# A nanobody against an Enterobacterales toxin

How can one small binder cover an oily patch while satisfying the charges around it? This site on a toxin from Enterobacterales mixes nonpolar side chains with arginines, acids and backbone groups, and any polar group that gives up its water needs a new partner. The structures and binding outcomes here all come from computation, with nothing measured.

The target, possibly one domain of the toxin: MYKLSGKAVEDFRGIYDYTLGKFGEEQADRYTDSLGIFLDTLSQMPEIGQDYDAIPEVKKIAFRFHTVYYVIRVDDILIARILHQLMEPRRHW

The starting nanobody: QVQLVETGGGLVQPGGSLRLSCTASGFTYGFDLGTWYRQAPGKQRELVAVITSDGSRTNYTDSVRGRFTISRDNTKNMVYLQMNSLKPEDTAVYYCNVDGGTSWGQGTQVTVSS

This is the structural model for those sequences.
Amino acid sequence: MYKLSGKAVEDFRGIYDYTLGKFGEEQADRYTDSLGIFLDTLSQMPEIGQDYDAIPEVKKIAFRFHTVYYVIRVDDILIARILHQLMEPRRHW
Amino acid sequence: QVQLVETGGGLVQPGGSLRLSCTASGFTYGFDLGTWYRQAPGKQRELVAVITSDGSRTNYTDSVRGRFTISRDNTKNMVYLQMNSLKPEDTAVYYCNVDGGTSWGQGTQVTVSS
């Protein structure tokens, strides 16, 4: 239903590692489990995201303190990046 | 632990309307998608409608588009589903979720029958 790009895999891992170091294992597990469920729900109704003006065909949607950037494909969605909302997206693509 | 309570179901005739309410308690940090699912007997639970955490965007499965409207009130931790022009195929138990899909309430039965 959804797939992570190589950079999105790193983004996901970084979210876990940051949360683990700051708030502990229970919070890291909860946040990333919820993010996984969110991505699965998004893959079922992917048009709910808004267009990301800077890159054609990319959509964005907020999840808590992060923005998920993704592309809709024929059989799935590709999660391109998962960036903290205070980060400049062009700098990190 | 989050607790979800769905209300507003009932028996209605085809063409009728119902408004479902979802109340979340015990866990109110809900910047996640608001969702409604439904499950008819012998079928898998299916996603019906979604609303973004700030309420600005919505989407629906094709079978309900134009008839159902999802909305939310984040000050009350509530999500709603206004169901108009109900059809027999809408008969199901309806479930809400506002925090990642890890907990489910008992749901509310909607029955559309003449």
């Amino acid at each position: 239903m959804y797939k992570l790009s190589g950079k999105a895999v790193e983004d996901f891992r970084g979210i876990y590692d940051y949360t683990l170091g700051k708030f502990g294992e229970e919070q890291a597990d909860r946040y990333t489990d919820s993010l996984g469920i969110f991505l699965d729900t998004l893959s079922q109704m992917p048009e709910i995201g808004q267009d990301y003006d800077a890159i054609p065909e990319v959509k964005k949607i907020a999840f808590r303190f992060h923005t998920v950037y993704y592309v809709i494909r024929v059989d799935d969605i590709l999660i391109a990046r998962i960036l903290h909302q205070l980060m400049e997206p062009r700098r990190h693509w | 632990q989050v607790q979800l309570v769905e209300t507003g179901g009932g028996l209605v005739q085809p063409g009728g309307s119902l408004r479902l309410s979802c109340t979340a308690s015990g866990f109110t940090y809900g910047f996640d998608l608001g969702t409604w699912y439904r499950q008819a007997p012998g079928k898998q639970r299916e996603l019906v409608a979604v609303i973004t955490s700030d309420g600005s965007r919505t989407n629906y499965t094709d079978s309900v588009r134009g008839r159902f409207t999802i909305s939310r009130d984040n000050t009350k931790n509530m999500v709603y589903l206004q169901m108009n022009s109900l059809k027999p195929e809408d008969t199901a138990v309806y479930y809400c979720n506002v925090d990642g899909g890890t907990s489910w309430g008992q749901g509310t039965q909607v029955t559309v029958s003449s």

Numbering is sequential along each chain and follows no antibody scheme. Residues belong to the binder unless marked as the target's. Each mutant is made from the running best and compared with it.

## The polar edges

G30 in CDR1 has no lasting contact, and G101 in CDR3 only grazes target I37. Could G30->T with G101->D give a tighter hold?

Yes, the predicted hold is tighter, and this mutant becomes the running best. T30 stays out of contact, while D101 forms a salt bridge with target R30. In CDR1, Y29 gains a hydrogen bond to target R64, and D32 trades its salt bridge with that arginine for a bond to its backbone. R57 in CDR2 loses two backbone hydrogen bonds. The new charge pair plausibly helps, though neither edit is tested alone.

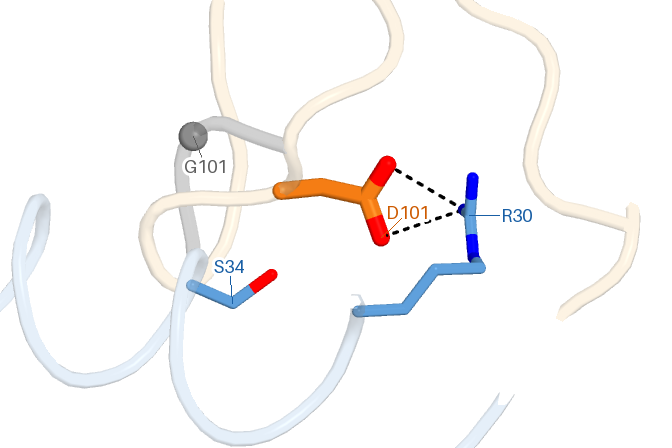
G101->D near target R30 and S34, with the old binder laid onto the new pose, the old side chain gray, the new one orange and target residues blue. These views use one predicted model apiece and draw its polar contacts as dashes; some don't hold up in repeat predictions, and the text doesn't count them.

R57 lies along target I48, G49 and Q50, and T102 in CDR3 rests on target D33. Is R57->T with T102->L a gain or a loss?

Seemingly a large loss in predicted binding. T57 reaches only target I48, and L102 sits against target R30 and D33. Shortening one side chain and putting an oily one among charges may both be costly.

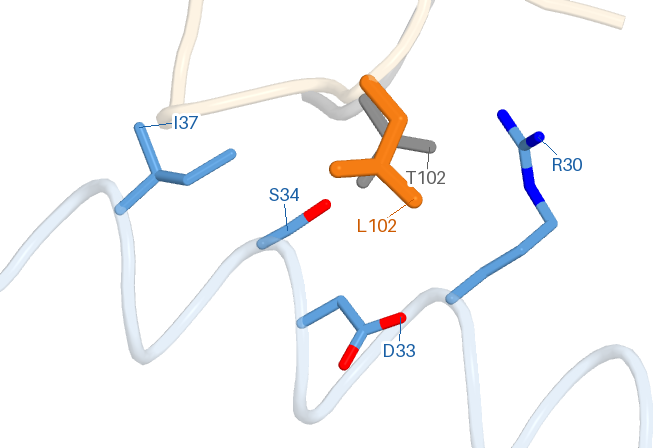
T102->L beside target R30, D33, S34 and I37.

D32 touches target A62 and bonds to the backbone of target R64. N59 in CDR2 meets target M45 and hydrogen-bonds to target E47. Should D32->N with N59->D bind worse than the running best?

No, it is predicted to bind about the same, and the running best stands. N32 bonds to the backbone of target A62 instead. D59 keeps its contact with target M45 but loses the hydrogen bond. Both positions seem to tolerate a polar residue of similar size, unless the two effects cancel.

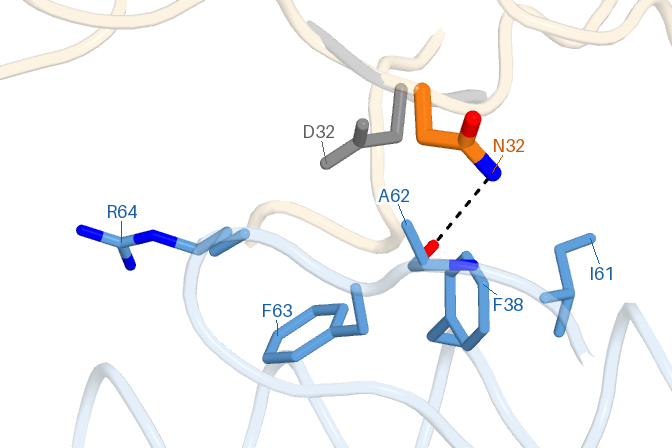
D32->N near target A62, F63 and R64.

## CDR1 and the nonpolar patch

Y29 leans on target R64 and hydrogen-bonds to it, while L33, also in CDR1, rests on target F38. Should Y29->F with L33->I count as a gain in binding?

No, it loses a great deal of predicted binding. F29 has no stable contact, while I33 still meets target F38. The missing hydroxyl may be what releases the ring, and isoleucine's earlier branch may also fit less well.

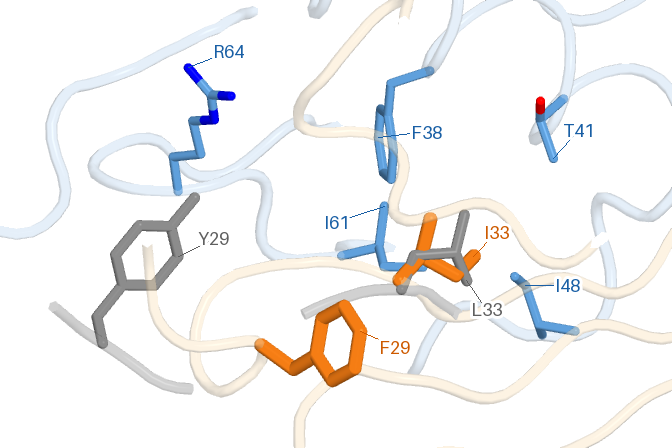
L33->I and Y29->F, with target F38, T41, I48, I61 and R64.

V50 in CDR2 sits against target M45 and I48. Could V50->I, together with Y29->S at the contact with target R64, tighten the hold?

No, the modelled hold is looser. I50 keeps the same partners, but S29 only brushes target R64. D32 returns from the backbone bond to its salt bridge, and framework Y37 loses a hydrogen bond to target T41. Serine has a hydroxyl but probably lacks the reach of tyrosine.

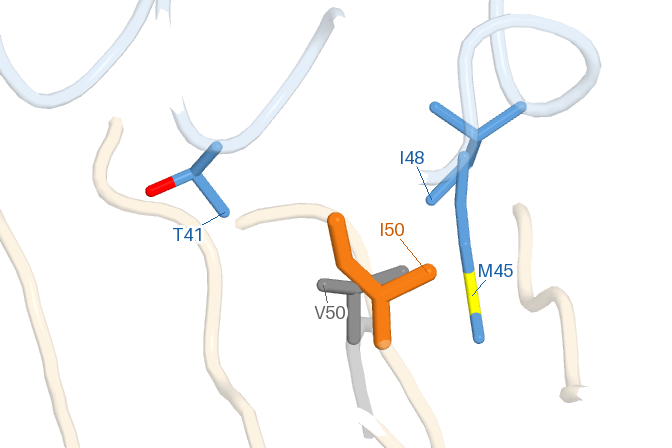
V50->I beside target T41, M45 and I48.

What about Y29->L with N59->K, which replaces the hydrogen-bond partners of target R64 and E47: gain or loss?

The prediction is a heavy loss. L29 makes no lasting contact. K59 lies against target E47 and I48 without forming a salt bridge, and framework L47 leaves target T41. Opposite charges nearby evidently do not guarantee a pair, and position 29 again appears to miss its tyrosine.

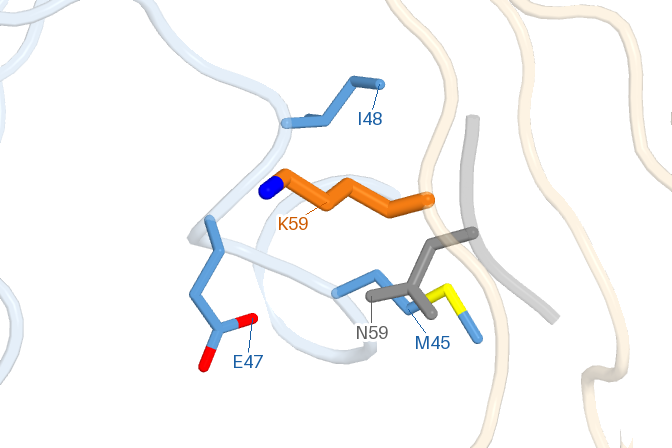
N59->K near target M45, E47 and I48.

## CDR3 and the outer loop positions

D101 pairs with target R30, and T102 touches target D33. Is D101->L with T102->I expected to bind worse than the running best?

Yes, worse. Both new side chains merely skim target I37, and the salt bridge is gone. Other contacts rearrange, including the loss of D32's backbone bond. This end of the target helix seems to offer nonpolar residues little in exchange for a charge pair.

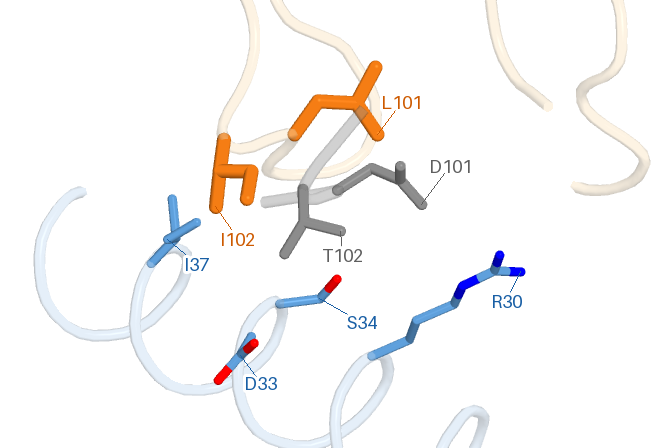
T102->I and D101->L near target R30, D33, S34 and I37.

Neither T28 in CDR1 nor D54 in CDR2 keeps a contact with the target. Should T28->D with D54->E be considered a gain?

Yes, it gains predicted binding, and both edits are carried forward in a new running best. Neither new residue settles against the target, so the contacts do not explain the gain. Loop shape or longer-range electrostatics could be involved.

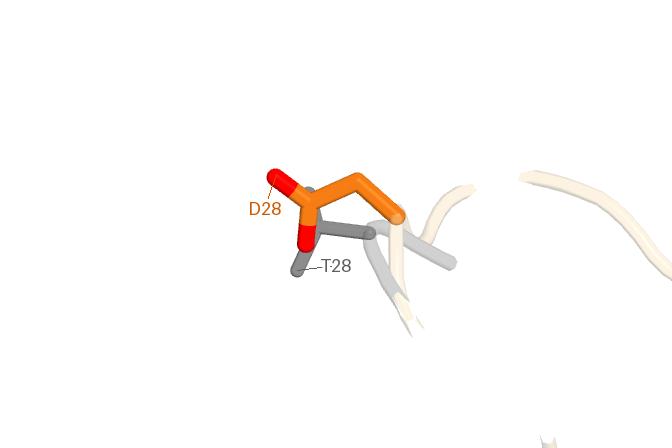
T28->D, with no target residue close enough to be drawn.

T30 is out of contact, while R57 stretches across target I48, G49 and Q50. Could T30->I with R57->K give a firmer hold?

No, the computed hold stays similar, and the running best is unchanged. I30 also makes no contact. K57 rests on target I48 and hydrogen-bonds to the backbone of target G49. A long, positive side chain seems able to stand in for arginine here.

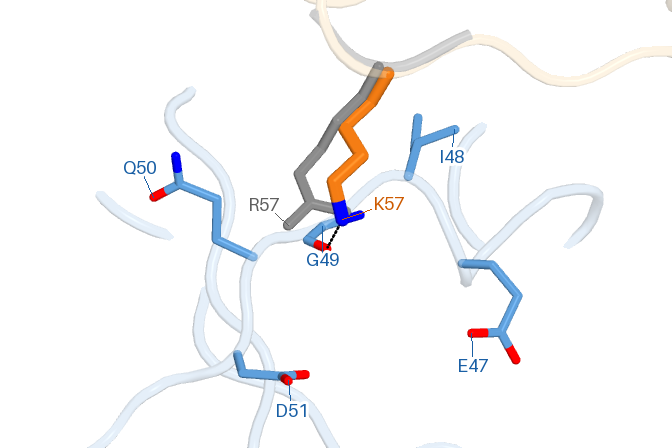
R57->K beside target I48, G49 and Q50.

## The loops facing the helix and strand

L33 meets target F38 and T41, and R57 covers target I48 through Q50. Does L33->F with R57->S come out as a gain or a loss?

A large loss, by prediction. F33 additionally reaches target I61, while S57 retains only target I48, bonding to its backbone. The ring may be too bulky despite its extra contact, and serine, like threonine earlier, may be too short at 57.

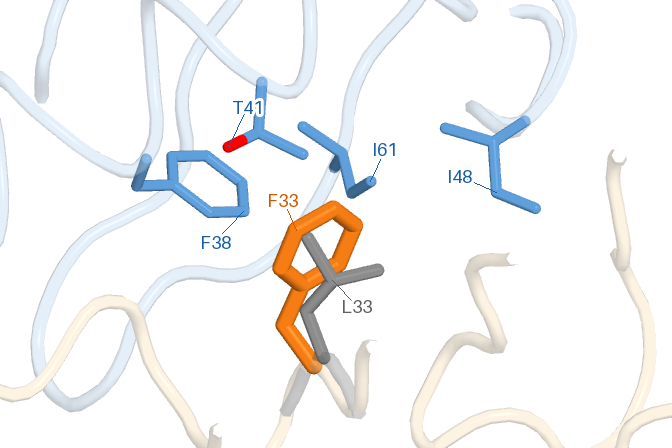
L33->F among target F38, T41, I48 and I61.

D32 lies against target A62 and F63 and bonds to the backbone of target R64, while D101 pairs with target R30. Would D32->Y with D101->Y fall behind the running best?

Yes, it is predicted to bind worse. Y32 rests on target I61 and A62, and Y101 hardly reaches target S34. The rings apparently do not repay the lost backbone bond and salt bridge.

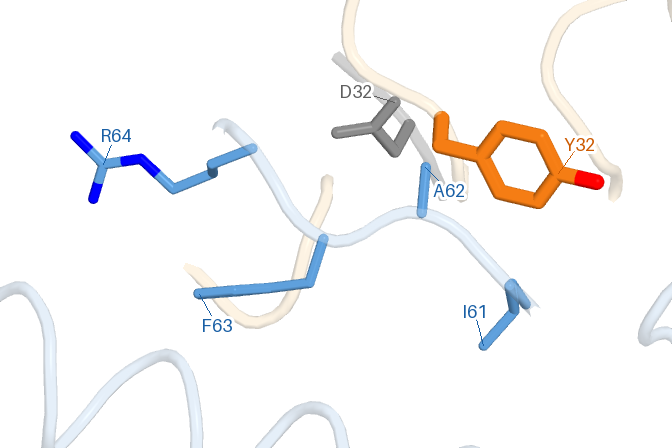
D32->Y beside target I61, A62, F63 and R64.

L33 sits on target F38 and T41, and D99 in CDR3 lightly touches target S34, F38, F63 and R64. Does L33->R with D99->H qualify as a gain?

No, predicted binding falls sharply. No reliable pose emerges, so new contacts cannot be described. Forcing a charge into the nonpolar patch is a likely problem, though removing an acid near target R64 may contribute.

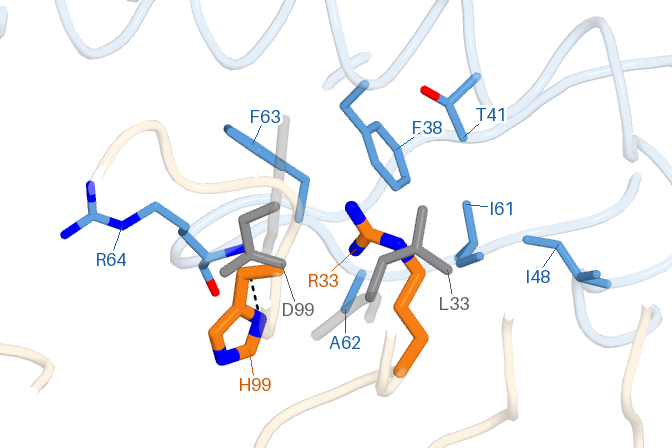
L33->R and D99->H, with target F38, T41, F63 and R64.

G100 in CDR3 grazes target S34, I37 and F38. Could G100->A, along with D32->E at the backbone bond to target R64, strengthen the hold?

No, the modelled hold is much looser. A100 presses on target I37 and F38, and D101 gains a salt bridge with target R64. E32 touches target I61 and A62 but makes no backbone bond. Glutamate may be too long despite keeping the charge, and the added methyl at 100 may crowd the helix.

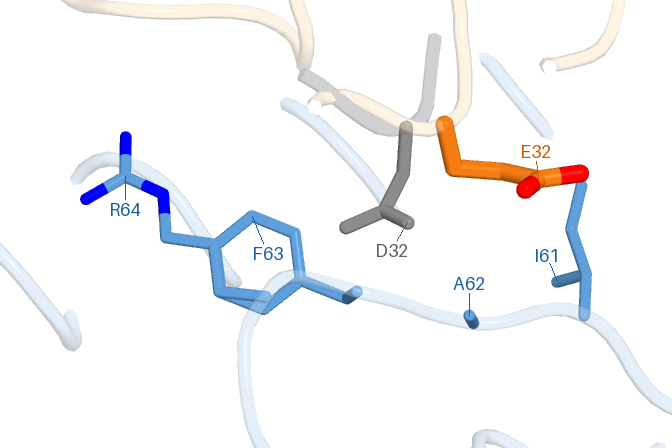
D32->E beside target I61, A62, F63 and R64.

T102 sits loosely by target R30, D33, S34 and I37. Is T102->S a gain or a loss when joined by D32->L, again at the bond to target R64?

Seemingly a severe loss, with no dependable pose in the prediction. Leucine is close to aspartate in shape, but its side chain cannot hydrogen-bond to backbone. That is a plausible cause, although the share of T102->S is unknown.

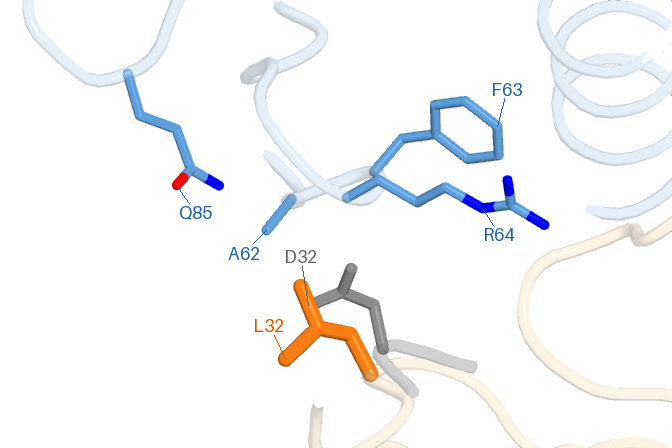
D32->L near target A62, F63, R64 and Q85.

Should D101->G with T102->R, replacing the partner of target R30 and its loosely held neighbor, bind worse than the running best?

Yes, far worse in the prediction. G101 has no stable contact, and R102 bonds to target S34 and rests on target I37. The pose shifts, with Y29 leaving target R64 and D32 leaving target A62 and F63. Removing an acid and adding a positive charge near target R30 probably unsettles the loop.

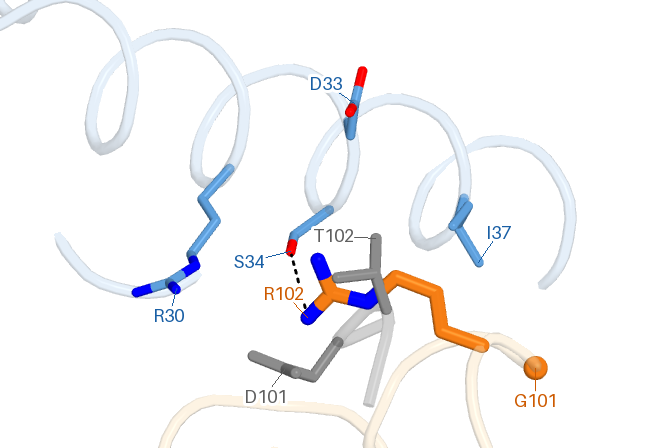
T102->R and D101->G near target R30, D33, S34 and I37.

## CDR2 and its neighboring loops

S53 and S56 in CDR2 have no lasting contact with the target. Should S53->L with S56->G be counted as a gain?

Yes, predicted binding improves, and this mutant becomes the running best. Both positions remain out of contact, and R57 even loses touch with target G49, so contacts offer no explanation. Glycine might ease the turn of the loop, but that is conjecture.

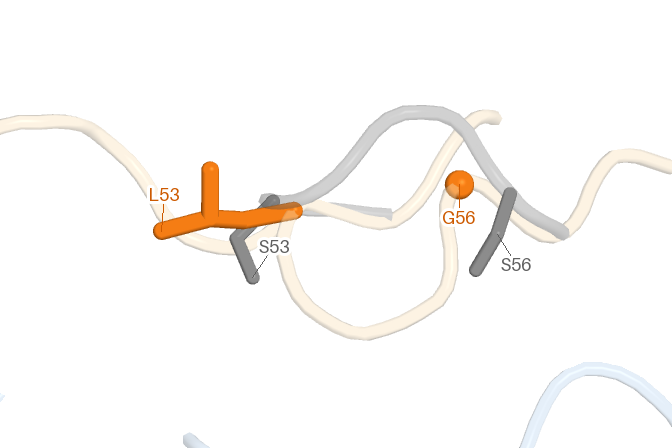
S53->L and S56->G, with no target residue close enough to be drawn.

L33 rests on target F38, while N59 touches target M45 and bonds to target E47. Could L33->F with N59->L grip the target more tightly?

No, the predicted grip is far looser. F33 spreads over target F38, T41, I48 and I61. L59 meets target M45, E47 and I48 but cannot make the hydrogen bond. Both mutants carrying F33 fare badly, which suggests that the ring fits poorly, although neither isolates it.

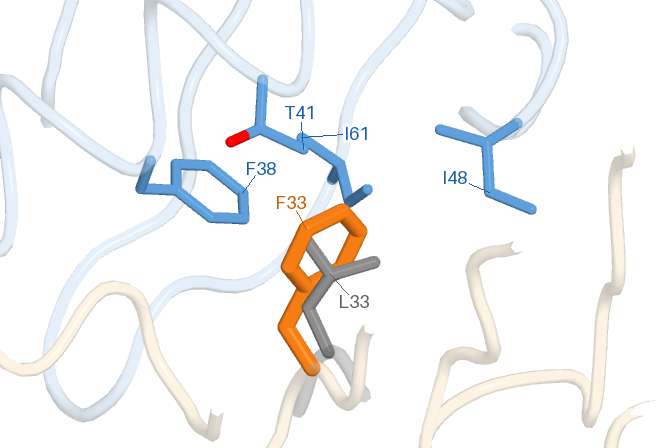
L33->F with target F38, T41, I48 and I61 around it.

Gain or loss for D32->A with D101->W, which replaces the partners of the target R64 backbone and of target R30?

A steep loss is predicted. A32 keeps only its contact with target A62, and W101 lies against target R64. As with the two tyrosines, added ring surface seems a poor substitute for well-placed polar bonds.

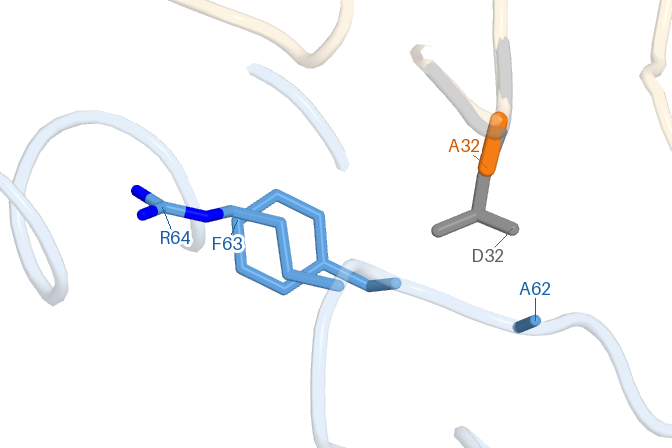
D32->A beside target A62, F63 and R64.

T52 in CDR2 rests on target I48, and S103 in CDR3 hydrogen-bonds to target R30. Would T52->K with S103->N bind worse than the running best?

Yes, it is expected to bind much worse. K52 meets target I61 instead, and N103 only brushes target R30. Lysine may bring too much length and charge to the nonpolar patch, and the lost hydrogen bond may add to the cost.

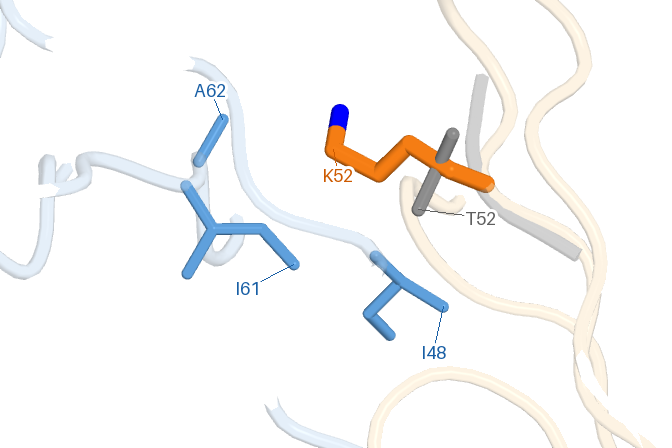
T52->K near target I48, I61 and A62.

## What the target asks of a binder

The best design overall carries T28->D, G30->T, S53->L, D54->E, S56->G and G101->D. Its modelled interface is confident, and it is predicted to bind far better than the start.

Its sequence: QVQLVETGGGLVQPGGSLRLSCTASGFDYTFDLGTWYRQAPGKQRELVAVITLEGGRTNYTDSVRGRFTISRDNTKNMVYLQMNSLKPEDTAVYYCNVDGDTSWGQGTQVTVSS

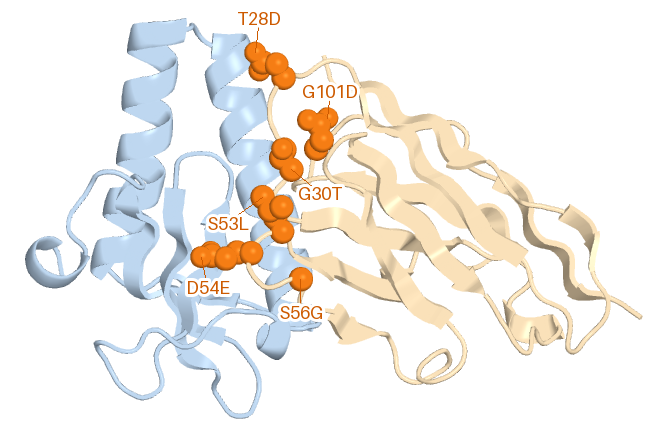
The whole final complex, with the target pale blue, the binder pale orange and side chains that differ from the start as orange spheres.

Because edits come in pairs, preferences at single positions are inferences. Of the retained edits, only G101->D makes a lasting contact, so positions away from the contact surface also appear worth varying.

In the center, the predictions favor modest, uncharged side chains: L33 on target F38, V50 on target M45 and I48, and T52 on target I48. The framework adds L47 against target T41, Q44 and M45, and a hydrogen bond from Y37 to target T41.

At the edges, they favor polar groups with the appropriate reach. Tyrosine at 29 lies on target R64, and aspartate or asparagine at 32 bonds to the adjacent backbone. Position 57 appears to suit arginine or lysine, and 59 a short polar residue. In CDR3, the backbone of G100 bonds to target S34, while D101, T102 and S103 engage target R30 through a salt bridge and hydrogen bonds.

The predictions argue against bulk or charge at 33 and 52, short side chains at 57, and trading Y29, D32 or D101 for nonpolar surface, even when the replacement touches more of the target.